Engineer: What stands out on this target, a PIN domain-containing protein, is a lysine in a loop, followed closely in sequence by an alanine and a leucine that the binder also covers. Here are the two chains.
Target sequence: MTNPAGEKPTLYIETTIPSYLAARPSRDLVIAGNQQITHEWWNEERERFQIYISQAVLLEAEAGDTKASLLRTNYLKDMQILPVTGEIETIAKEYISVLGIPDKSALDAVHLAYAVIYKLDYLLTWNCKHLAHGEIRKKLKKYNFSLGLETPEIVTPNELMRRD
Starting binder: MNPLEVLREIKEKLRNESDDEGGNPSSLYFSVYRELSDEFSGTFLIFFIEAMIDSQSEGLSISEAKKEIEENLQYMIDFVEESEEQ

Predicted complex (target, then binder):
Amino acid sequence: MTNPAGEKPTLYIETTIPSYLAARPSRDLVIAGNQQITHEWWNEERERFQIYISQAVLLEAEAGDTKASLLRTNYLKDMQILPVTGEIETIAKEYISVLGIPDKSALDAVHLAYAVIYKLDYLLTWNCKHLAHGEIRKKLKKYNFSLGLETPEIVTPNELMRRD
Amino acid sequence: MNPLEVLREIKEKLRNESDDEGGNPSSLYFSVYRELSDEFSGTFLIFFIEAMIDSQSEGLSISEAKKEIEENLQYMIDFVEESEEQ
């Protein structure tokens, strides 16, 4: 049985995205270029997706300097928020171990768990250490396959810019 | 420093922290989490992360967040003490 493809693809926004949107322009040209790409995606491309965040994203976005946190959270207002479940807790513990995520970064495993458990098409992030990393993508796909779970495409903003 | 000493030290530090010149609940939770992560594994700390998420969804004041963090730290103290009695 086939269904016509008419629905918007689903996308989880991870906290580094509002961080890049809210940050002052970096003196590092690579980071500044990525900040610009993030603004372009946000302004021109985001409406092609059904966008979700979680309380974990809000928690991270609210932390730190008050001015910076207000800017980050303003980008996230009105977004649909995925509730935490026991399944998310359980699989996040597994991801910490299987993927070798450092103890101080355990929330990165929680972001993965949200996107996997809610069966989202994409996870959008600049976290290239623990999320948008080839080794993580490979290990995560292998592990999820063994559980009968699908894996979201973990991408950076420039991987979702319109090709035309 | 052993796990109980770490938990008790963090709890005491939290009590002595000024009620409020600047912190927000999320920053307070993250500061406690970072100290815990020096002693406890991330897989053990998923419980505390769940508490952080629940607190965020409730919209607690800084005073309310401090109280919840202290309660969670006491729960962890009790859990560790019970494990050592076994």

Analyst: That lysine is the target's Lys104. In the starting design, the binder's Asp38 forms a salt bridge with it, Ser37 hydrogen-bonds to it, and Tyr33 lies against it. Elsewhere the binder's helices 2 and 3 cover nonpolar target residues such as Leu59, Val84, Ile96 and Leu107. All of this, structures and binding outcomes alike, is computed rather than measured; whether any design really binds is unknown.

Engineer: The starting design is the first incumbent. One mutant carries Asn24Thr, Pro25Leu and Ile46Phe. Asn24, in a loop, hydrogen-bonds to the backbone of the target's Glu62; Pro25 has no steady contact; Ile46, on helix 3, packs against Glu89, Lys93 and Ile96. Is it worth synthesizing if my goal is stronger predicted binding?

Analyst: No, it probably binds far worse, so the incumbent stays. The model cannot place this mutant reliably, so no new contacts can be read. Phenylalanine is bulkier than isoleucine and may not fit here, but three substitutions arrive together and none can be blamed alone.

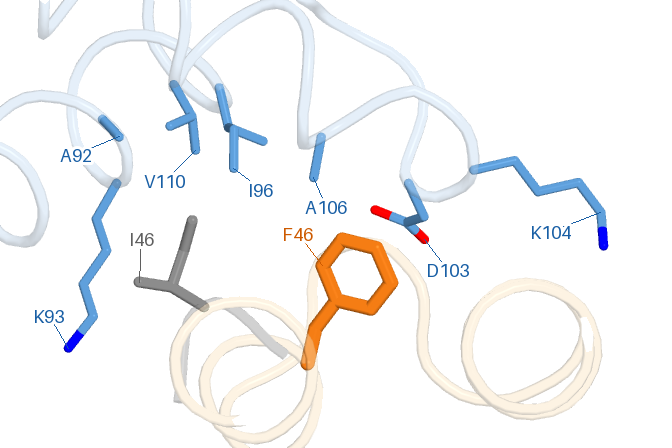
Ile46Phe laid onto the earlier design's pose, with the old side chain gray, the new one orange, and target residues including Lys93, Ile96 and Ala106 blue. Dashes in these pictures mark polar contacts in a single prediction; the text follows the consensus of the predictions, so the two can differ.

Engineer: Now Ser26Gly alone. Ser26, on helix 2, touches the target's Leu59, Glu62 and Ala63 and hydrogen-bonds to Glu62. Up, down, or flat?

Analyst: Down, and by a wide margin in the prediction. The incumbent stays. The complex is no longer modelled with confidence. Glycine has no side chain, so the hydrogen bond to Glu62 cannot be kept, which is a likely part of the loss.

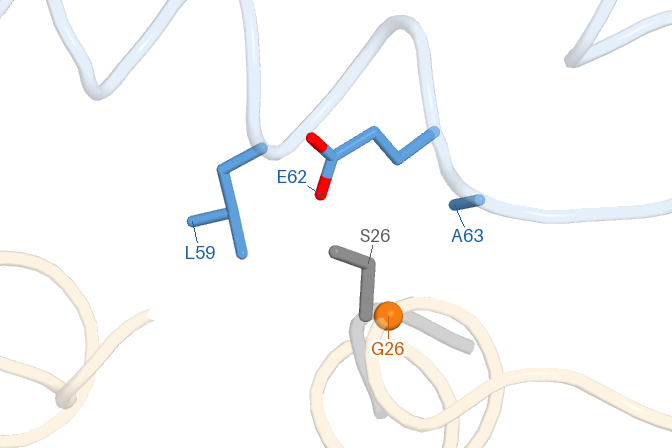
Ser26Gly laid onto the earlier design's pose, near the target's Leu59, Glu62 and Ala63.

Engineer: The next mutant pairs Ile53Leu with Gln56Leu. Ile53, on helix 3, packs on the target's Gln55, Ala56 and Val84. Gln56, in the loop after it, touches Leu58, Leu59 and Glu62 and hydrogen-bonds to Glu62. Gain, loss, or neutral?

Analyst: Loss, and a large one as predicted; the incumbent is unchanged. Again there is no dependable pose to read. Leucine at 56 cannot hydrogen-bond to Glu62 through its side chain, which may contribute, but the pair does not show which substitution does the harm.

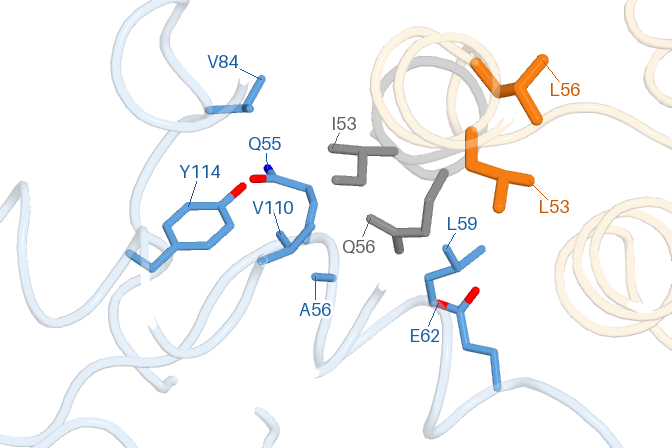
Ile53Leu and Gln56Leu laid onto the earlier design's pose, with target residues including Gln55, Ala56, Glu62 and Val84.

Engineer: Take Ile46Phe by itself, then, replacing the isoleucine that packs on the target's Glu89, Lys93 and Ile96. How would predicted binding shift?

Analyst: It would likely weaken, with a large predicted drop, and the incumbent holds. The model finds no placement it trusts. With no other substitution present, the bulk of phenylalanine looks like a poor match for this version of the interface, though without a pose that remains an inference.

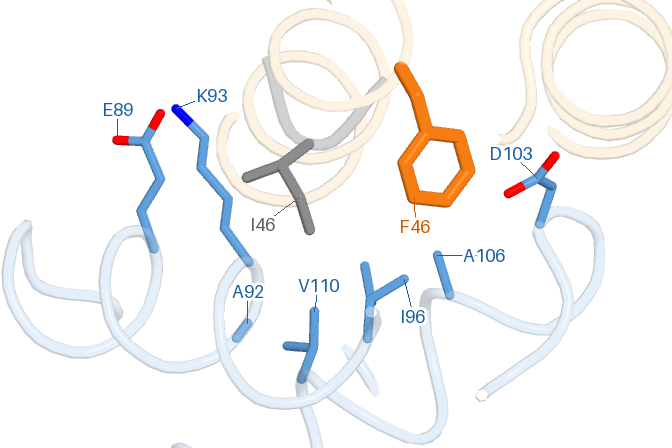
Ile46Phe laid onto the earlier design's pose, with target residues including Glu89, Lys93, Ile96 and Val110.

Engineer: Thr43Asp is a substitution on helix 3, where Thr43 packs on the target's Ile96. Does it confer improved recognition?

Analyst: No; recognition is predicted to be about the same, so the substitution is not carried forward. Asp43 makes only slight contact with the target's Lys93. Opposite charges should suit each other, but no salt bridge forms in this model, and contact with Ile96 is lost.

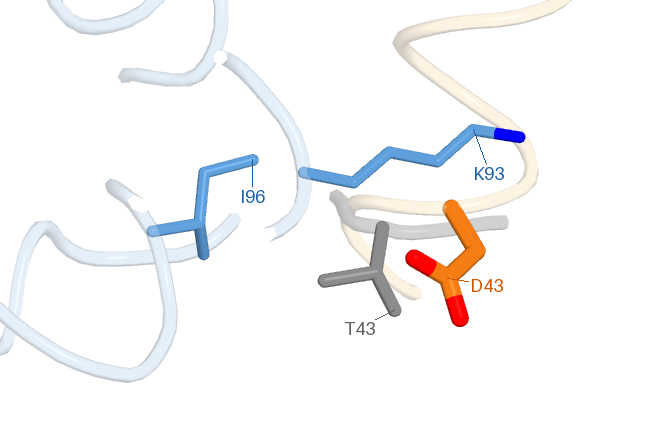
Thr43Asp, with the target's Lys93 and Ile96.

Engineer: Phe30Glu changes helix 2, where Phe30 packs on the target's Leu59, Glu60, Ala63 and Leu107. Is it likely to strengthen predicted binding?

Analyst: No, it probably weakens it severely, and the incumbent stays. The modelled complex becomes too uncertain to interpret. The probable reason is that a charged glutamate is a poor replacement for a large aromatic ring among nonpolar residues such as Leu59 and Leu107.

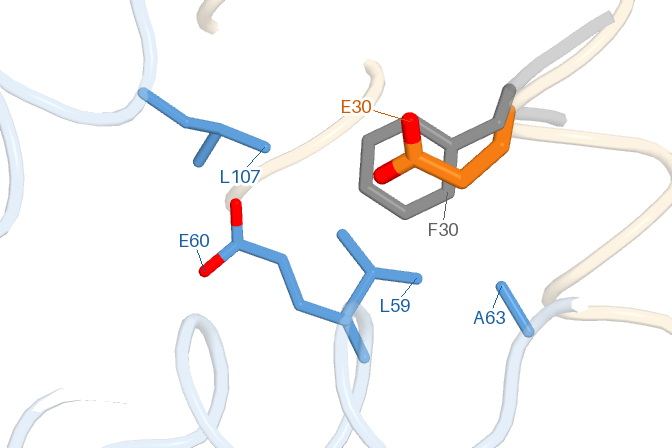
Phe30Glu laid onto the earlier design's pose, with the target's Leu59, Glu60, Ala63 and Leu107.

Engineer: What about Gly22Ala? Gly22 lies in a loop and has no steady contact with the target. Is this mutant worth synthesizing, going by its expected binding?

Analyst: Probably not; it is predicted to bind far worse, and the incumbent stays. The pose is unreliable here too. Contacts cannot explain the drop, since Gly22 makes none that is steady. Glycine allows backbone shapes that alanine does not, so the loop may depend on it.

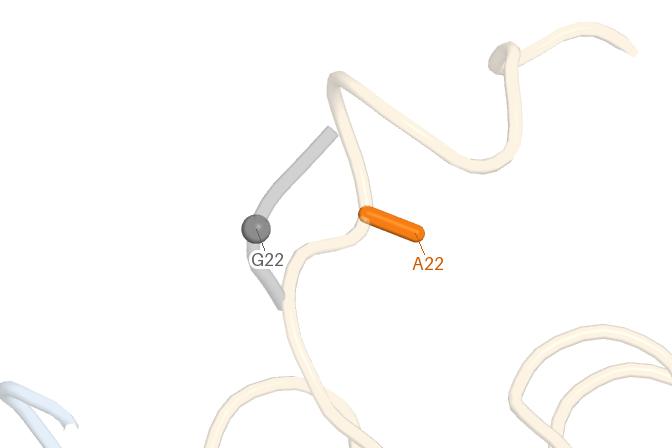
Gly22Ala laid onto the earlier design's pose, with no target residue close enough to be drawn.

Engineer: The next mutant combines Asn24Thr with Glu50Met. Asn24 hydrogen-bonds to the backbone of the target's Glu62, while Glu50, on helix 3, sits close to Glu89, a residue of like charge. Up, down, or flat?

Analyst: Up, by prediction, so both substitutions join the incumbent. Met50 now packs on the target's Glu89 and Val110, while Thr24 makes no steady contact. Removing a negative charge from beside Glu89 probably helps, although the two changes are not tested separately.

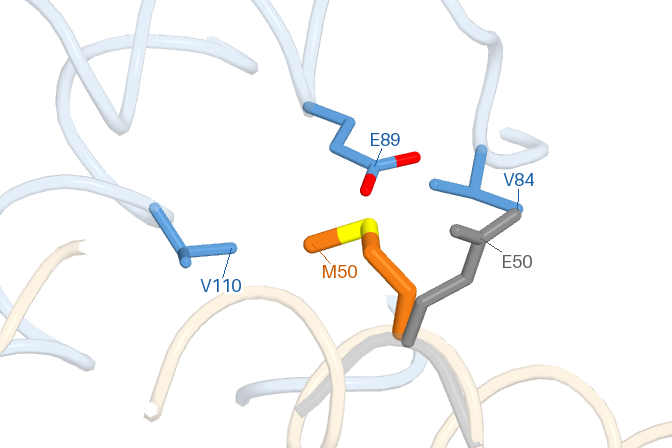
Glu50Met, with the target's Val84, Glu89 and Val110.

Engineer: On that background comes Ile53Leu alone. Ile53 still packs on the target's Gln55, Ala56 and Val84. Gain, loss, or neutral?

Analyst: Gain, as predicted, and Leu53 is carried forward. It keeps the same three target contacts, and the neighboring Asp54 now also packs on Val84. Leucine is as nonpolar as isoleucine but differently branched, so a better fit is plausible; the contacts do not prove it.

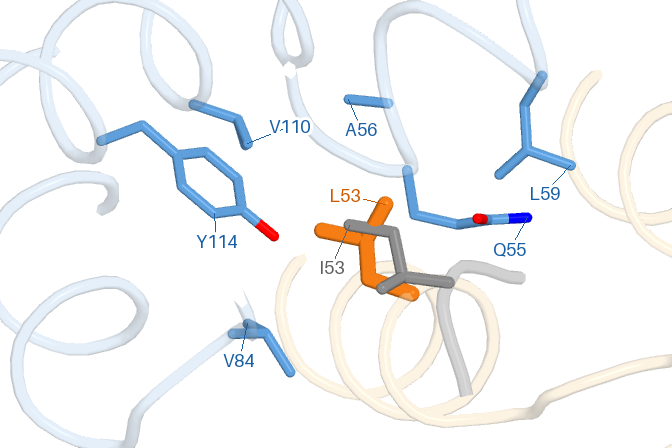
Ile53Leu, with target residues including Gln55, Ala56, Leu59 and Val84.

Engineer: Now Ile46Phe, Asp54Glu and Tyr75Ile together. In the current incumbent, Ile46 packs only on the target's Lys93, Asp54 packs on Val84, and Tyr75, on helix 4, has no steady contact. How would predicted binding shift?

Analyst: It would probably strengthen, and all three substitutions are kept. Phe46 reaches the target's Ala92, Lys93, Ile96, Ala106 and Val110; Glu54 still packs on Val84, and Ile75 touches nothing steadily. The larger ring plausibly covers more nonpolar surface. Phe46 fared badly on the starting design, so its value seems to depend on the surrounding residues, and the credit here remains shared.

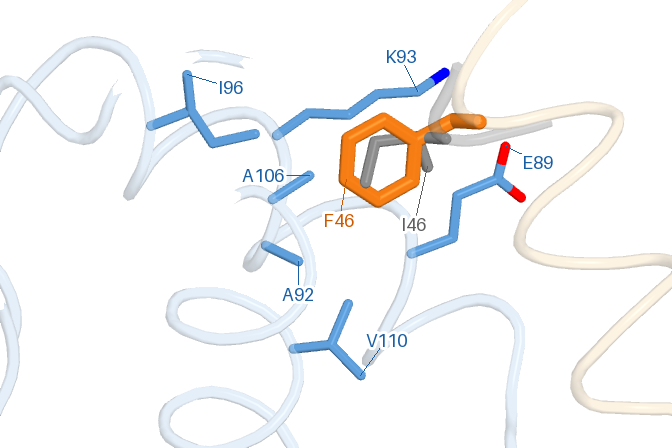
Ile46Phe, with target residues including Ala92, Lys93, Ile96, Ala106 and Val110.

Engineer: Thr43Asp returns on this incumbent, where Thr43 no longer has a steady target contact. Does it confer improved recognition?

Analyst: Yes, recognition improves in the prediction, and Asp43 joins the incumbent. It forms a salt bridge with the target's Lys93, which was missing when the same substitution was modelled on the starting design. That attraction between opposite charges is the likely source of the gain.

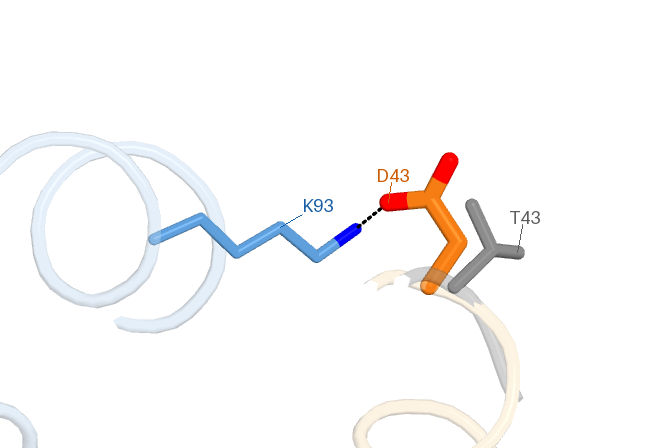
Thr43Asp, with the target's Lys93.

Engineer: Ser26Gly comes back too, paired with Gln56Leu. Ser26 now makes only light contact with the target's Gln55, Leu59 and Glu62, and Gln56 makes none that is steady. Is the pair likely to strengthen predicted binding?

Analyst: No, it is probably neutral, and neither substitution is adopted. Gly26 keeps a faint contact with Glu62, while Leu56 packs on Gln55 and Leu59. Both original side chains were contributing little by this stage, which may be why replacing them costs so little.

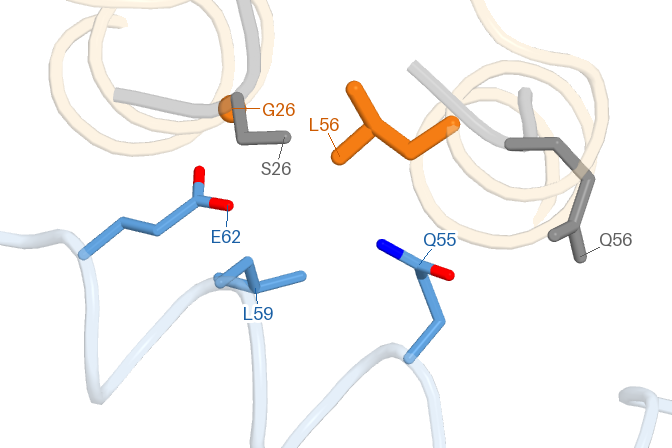
Ser26Gly and Gln56Leu, with the target's Gln55, Leu59 and Glu62.

Engineer: Next, Asp43Glu with Leu53Ser. Asp43 holds the salt bridge with the target's Lys93, and Leu53 packs on Gln55, Ala56 and Val84. Is this mutant worth synthesizing for a gain in predicted binding?

Analyst: No, it probably binds far worse, and the incumbent stays. Glu43 keeps the salt bridge but also comes close to the target's Glu89, which has the same charge. Ser53 retains only the contact with Val84. Serine is small and polar, so lost nonpolar packing is a likely factor, but the two effects cannot be separated.

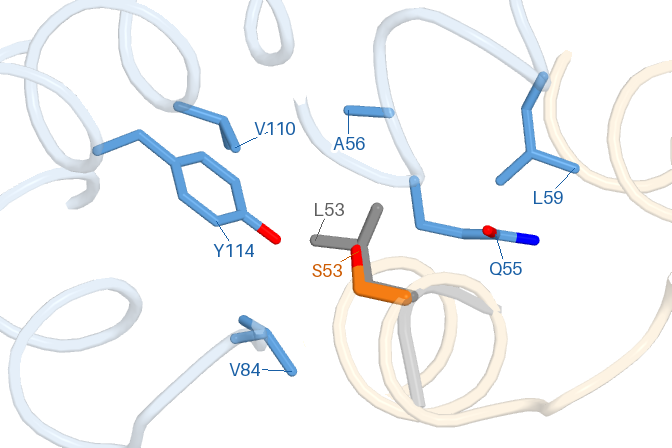
Leu53Ser, with target residues including Gln55, Ala56, Leu59 and Val84.

Engineer: Pro25Leu now stands alone. Pro25, on helix 2, has no steady target contact. Up, down, or flat?

Analyst: Down, far down in the prediction, so proline stays. Leu25 has no steady target contact either, and nearby contacts are both gained and lost, so they do not explain the result. Proline's rigid ring may help hold this stretch in shape.

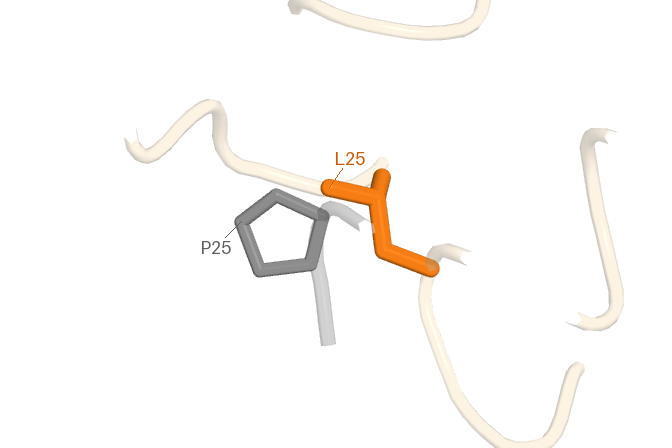
Pro25Leu, with no target residue close enough to be drawn.

Engineer: Ser18Ile is a loop substitution at another position without steady target contact. Gain, loss, or neutral?

Analyst: Neutral, by prediction, and the incumbent keeps its serine. Ile18 makes no steady contact either. A side chain that stays away from the target has little direct means of changing the interface.

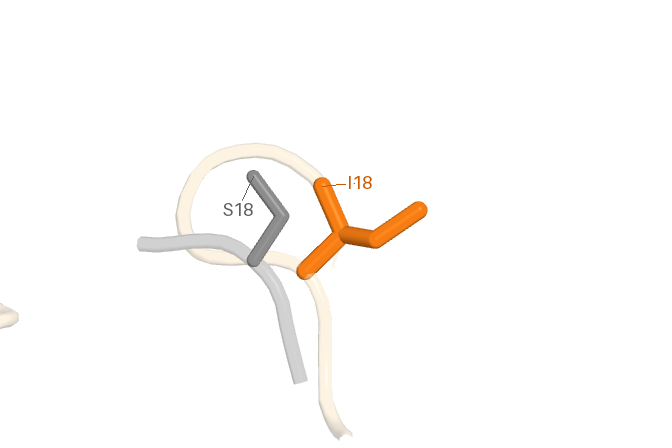
Ser18Ile, with no target residue close enough to be drawn.

Engineer: Glu54Lys reverses a charge on helix 3, where Glu54 packs on the target's Val84. How would predicted binding shift?

Analyst: It would likely weaken a great deal, and Glu54 stays. Lys54 gains a salt bridge with the target's Glu89 but loses the packing on Val84. Phe30 also loses Leu107, and Phe46 loses Ala106. The new charge pair apparently does not make up for the lost packing.

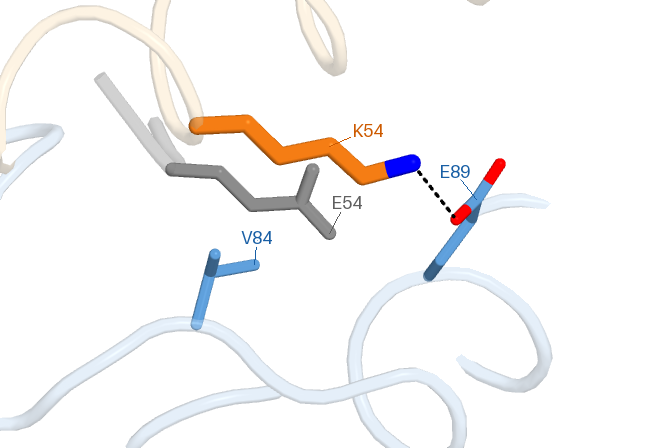
Glu54Lys, with the target's Val84 and Glu89.

Engineer: Another mutant carries Tyr33Met and Phe47Ser. Tyr33, on helix 2, packs on the target's Leu107; Phe47, on helix 3, has no steady target contact. Does the pair confer improved recognition?

Analyst: No, recognition is predicted to worsen, and neither substitution is kept. Met33 still packs on Leu107 and Ser47 touches nothing steadily, so the direct contacts explain little. Phe47 may support the binder internally, where serine would be a small, polar substitute, but the pair leaves that unresolved.

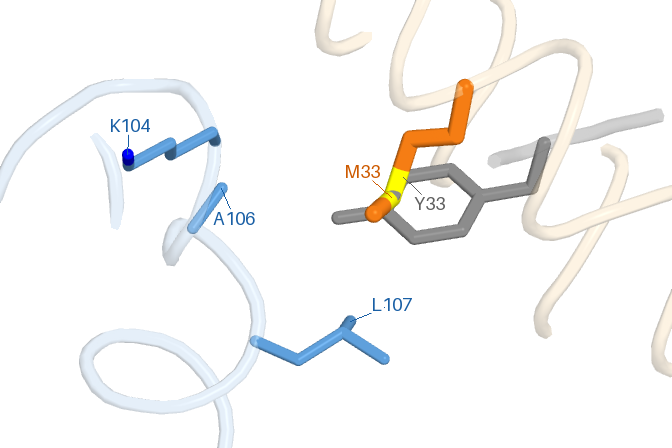
Tyr33Met, with the target's Lys104, Ala106 and Leu107.

Engineer: And Gln56Leu by itself, with Gln56 making no steady target contact in the incumbent? Is it likely to strengthen predicted binding?

Analyst: No, probably neutral, so glutamine stays. Leu56 packs on the target's Gln55, but Phe30 loses its contact with Leu107. That exchange may roughly cancel out.

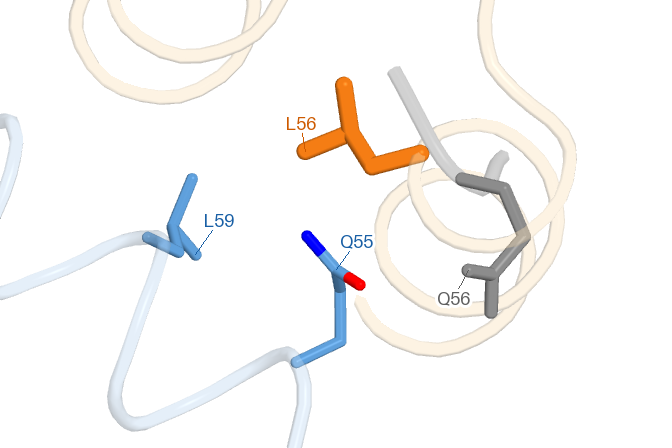
Gln56Leu, with the target's Gln55 and Leu59.

Engineer: Which design stands as the overall best, and what does it carry?

Analyst: The mutant that added Asp43 is the overall best, predicted to be far better than the starting design. It carries Asn24Thr, Thr43Asp, Ile46Phe, Glu50Met, Ile53Leu, Asp54Glu and Tyr75Ile.
Final binder: MNPLEVLREIKEKLRNESDDEGGTPSSLYFSVYRELSDEFSGDFLFFFIMAMLESQSEGLSISEAKKEIEENLQIMIDFVEESEEQ

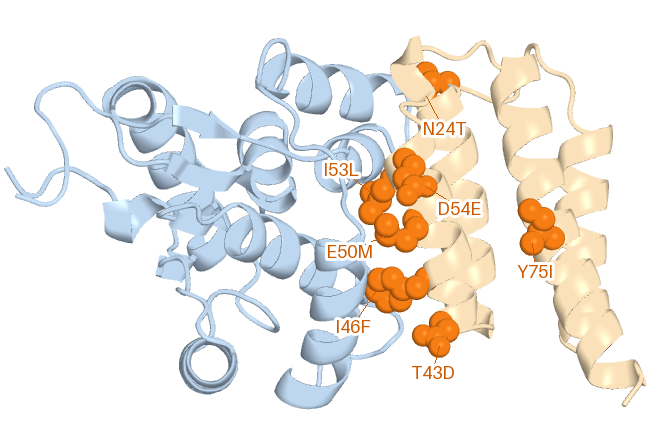
The whole final complex, with the target pale blue, the binder pale orange, and side chains that differ from the start shown as orange spheres.

Engineer: So what does this target want from a binder?

Analyst: The predictions favor a nonpolar core edged with well-placed negative charges. Position 30 needs a large nonpolar side chain: Phe30 covers the target's Leu59, Ala63 and Leu107, and glutamate there is predicted to be very damaging. Position 53 favors leucine against Gln55, Ala56 and Val84; serine looks poor, though it was modelled only alongside Asp43Glu. Position 50 favors methionine over a glutamate facing Glu89, with some credit possibly due to Asn24Thr.

Engineer: And phenylalanine at 46?

Analyst: It is favored only in context. It is predicted to hurt the starting design, yet it belongs to a favorable trio once Met50 and Leu53 are present. Asp43 also depends on its setting: it is neutral at first, then helpful when it pairs with the target's Lys93. Asp38 pairs with Lys104 in both the starting and final designs, but no substitution tests it.

Engineer: What should be avoided?

Analyst: The predictions favor avoiding lysine at 54, where glutamate packs on Val84, even though lysine finds a partner in Glu89. They also favor keeping Gly22 and Pro25, whose replacements look costly despite the lack of steady contact, and keeping Tyr33 and Phe47, though those were changed only together. Ser26 matters in the starting design but seems more replaceable later, where glycine was modelled only alongside Gln56Leu; Gln56 itself tolerates leucine in that later background. The broader lesson is to judge a substitution against the interface it joins, because the same change can be predicted to fail in one background and help in another.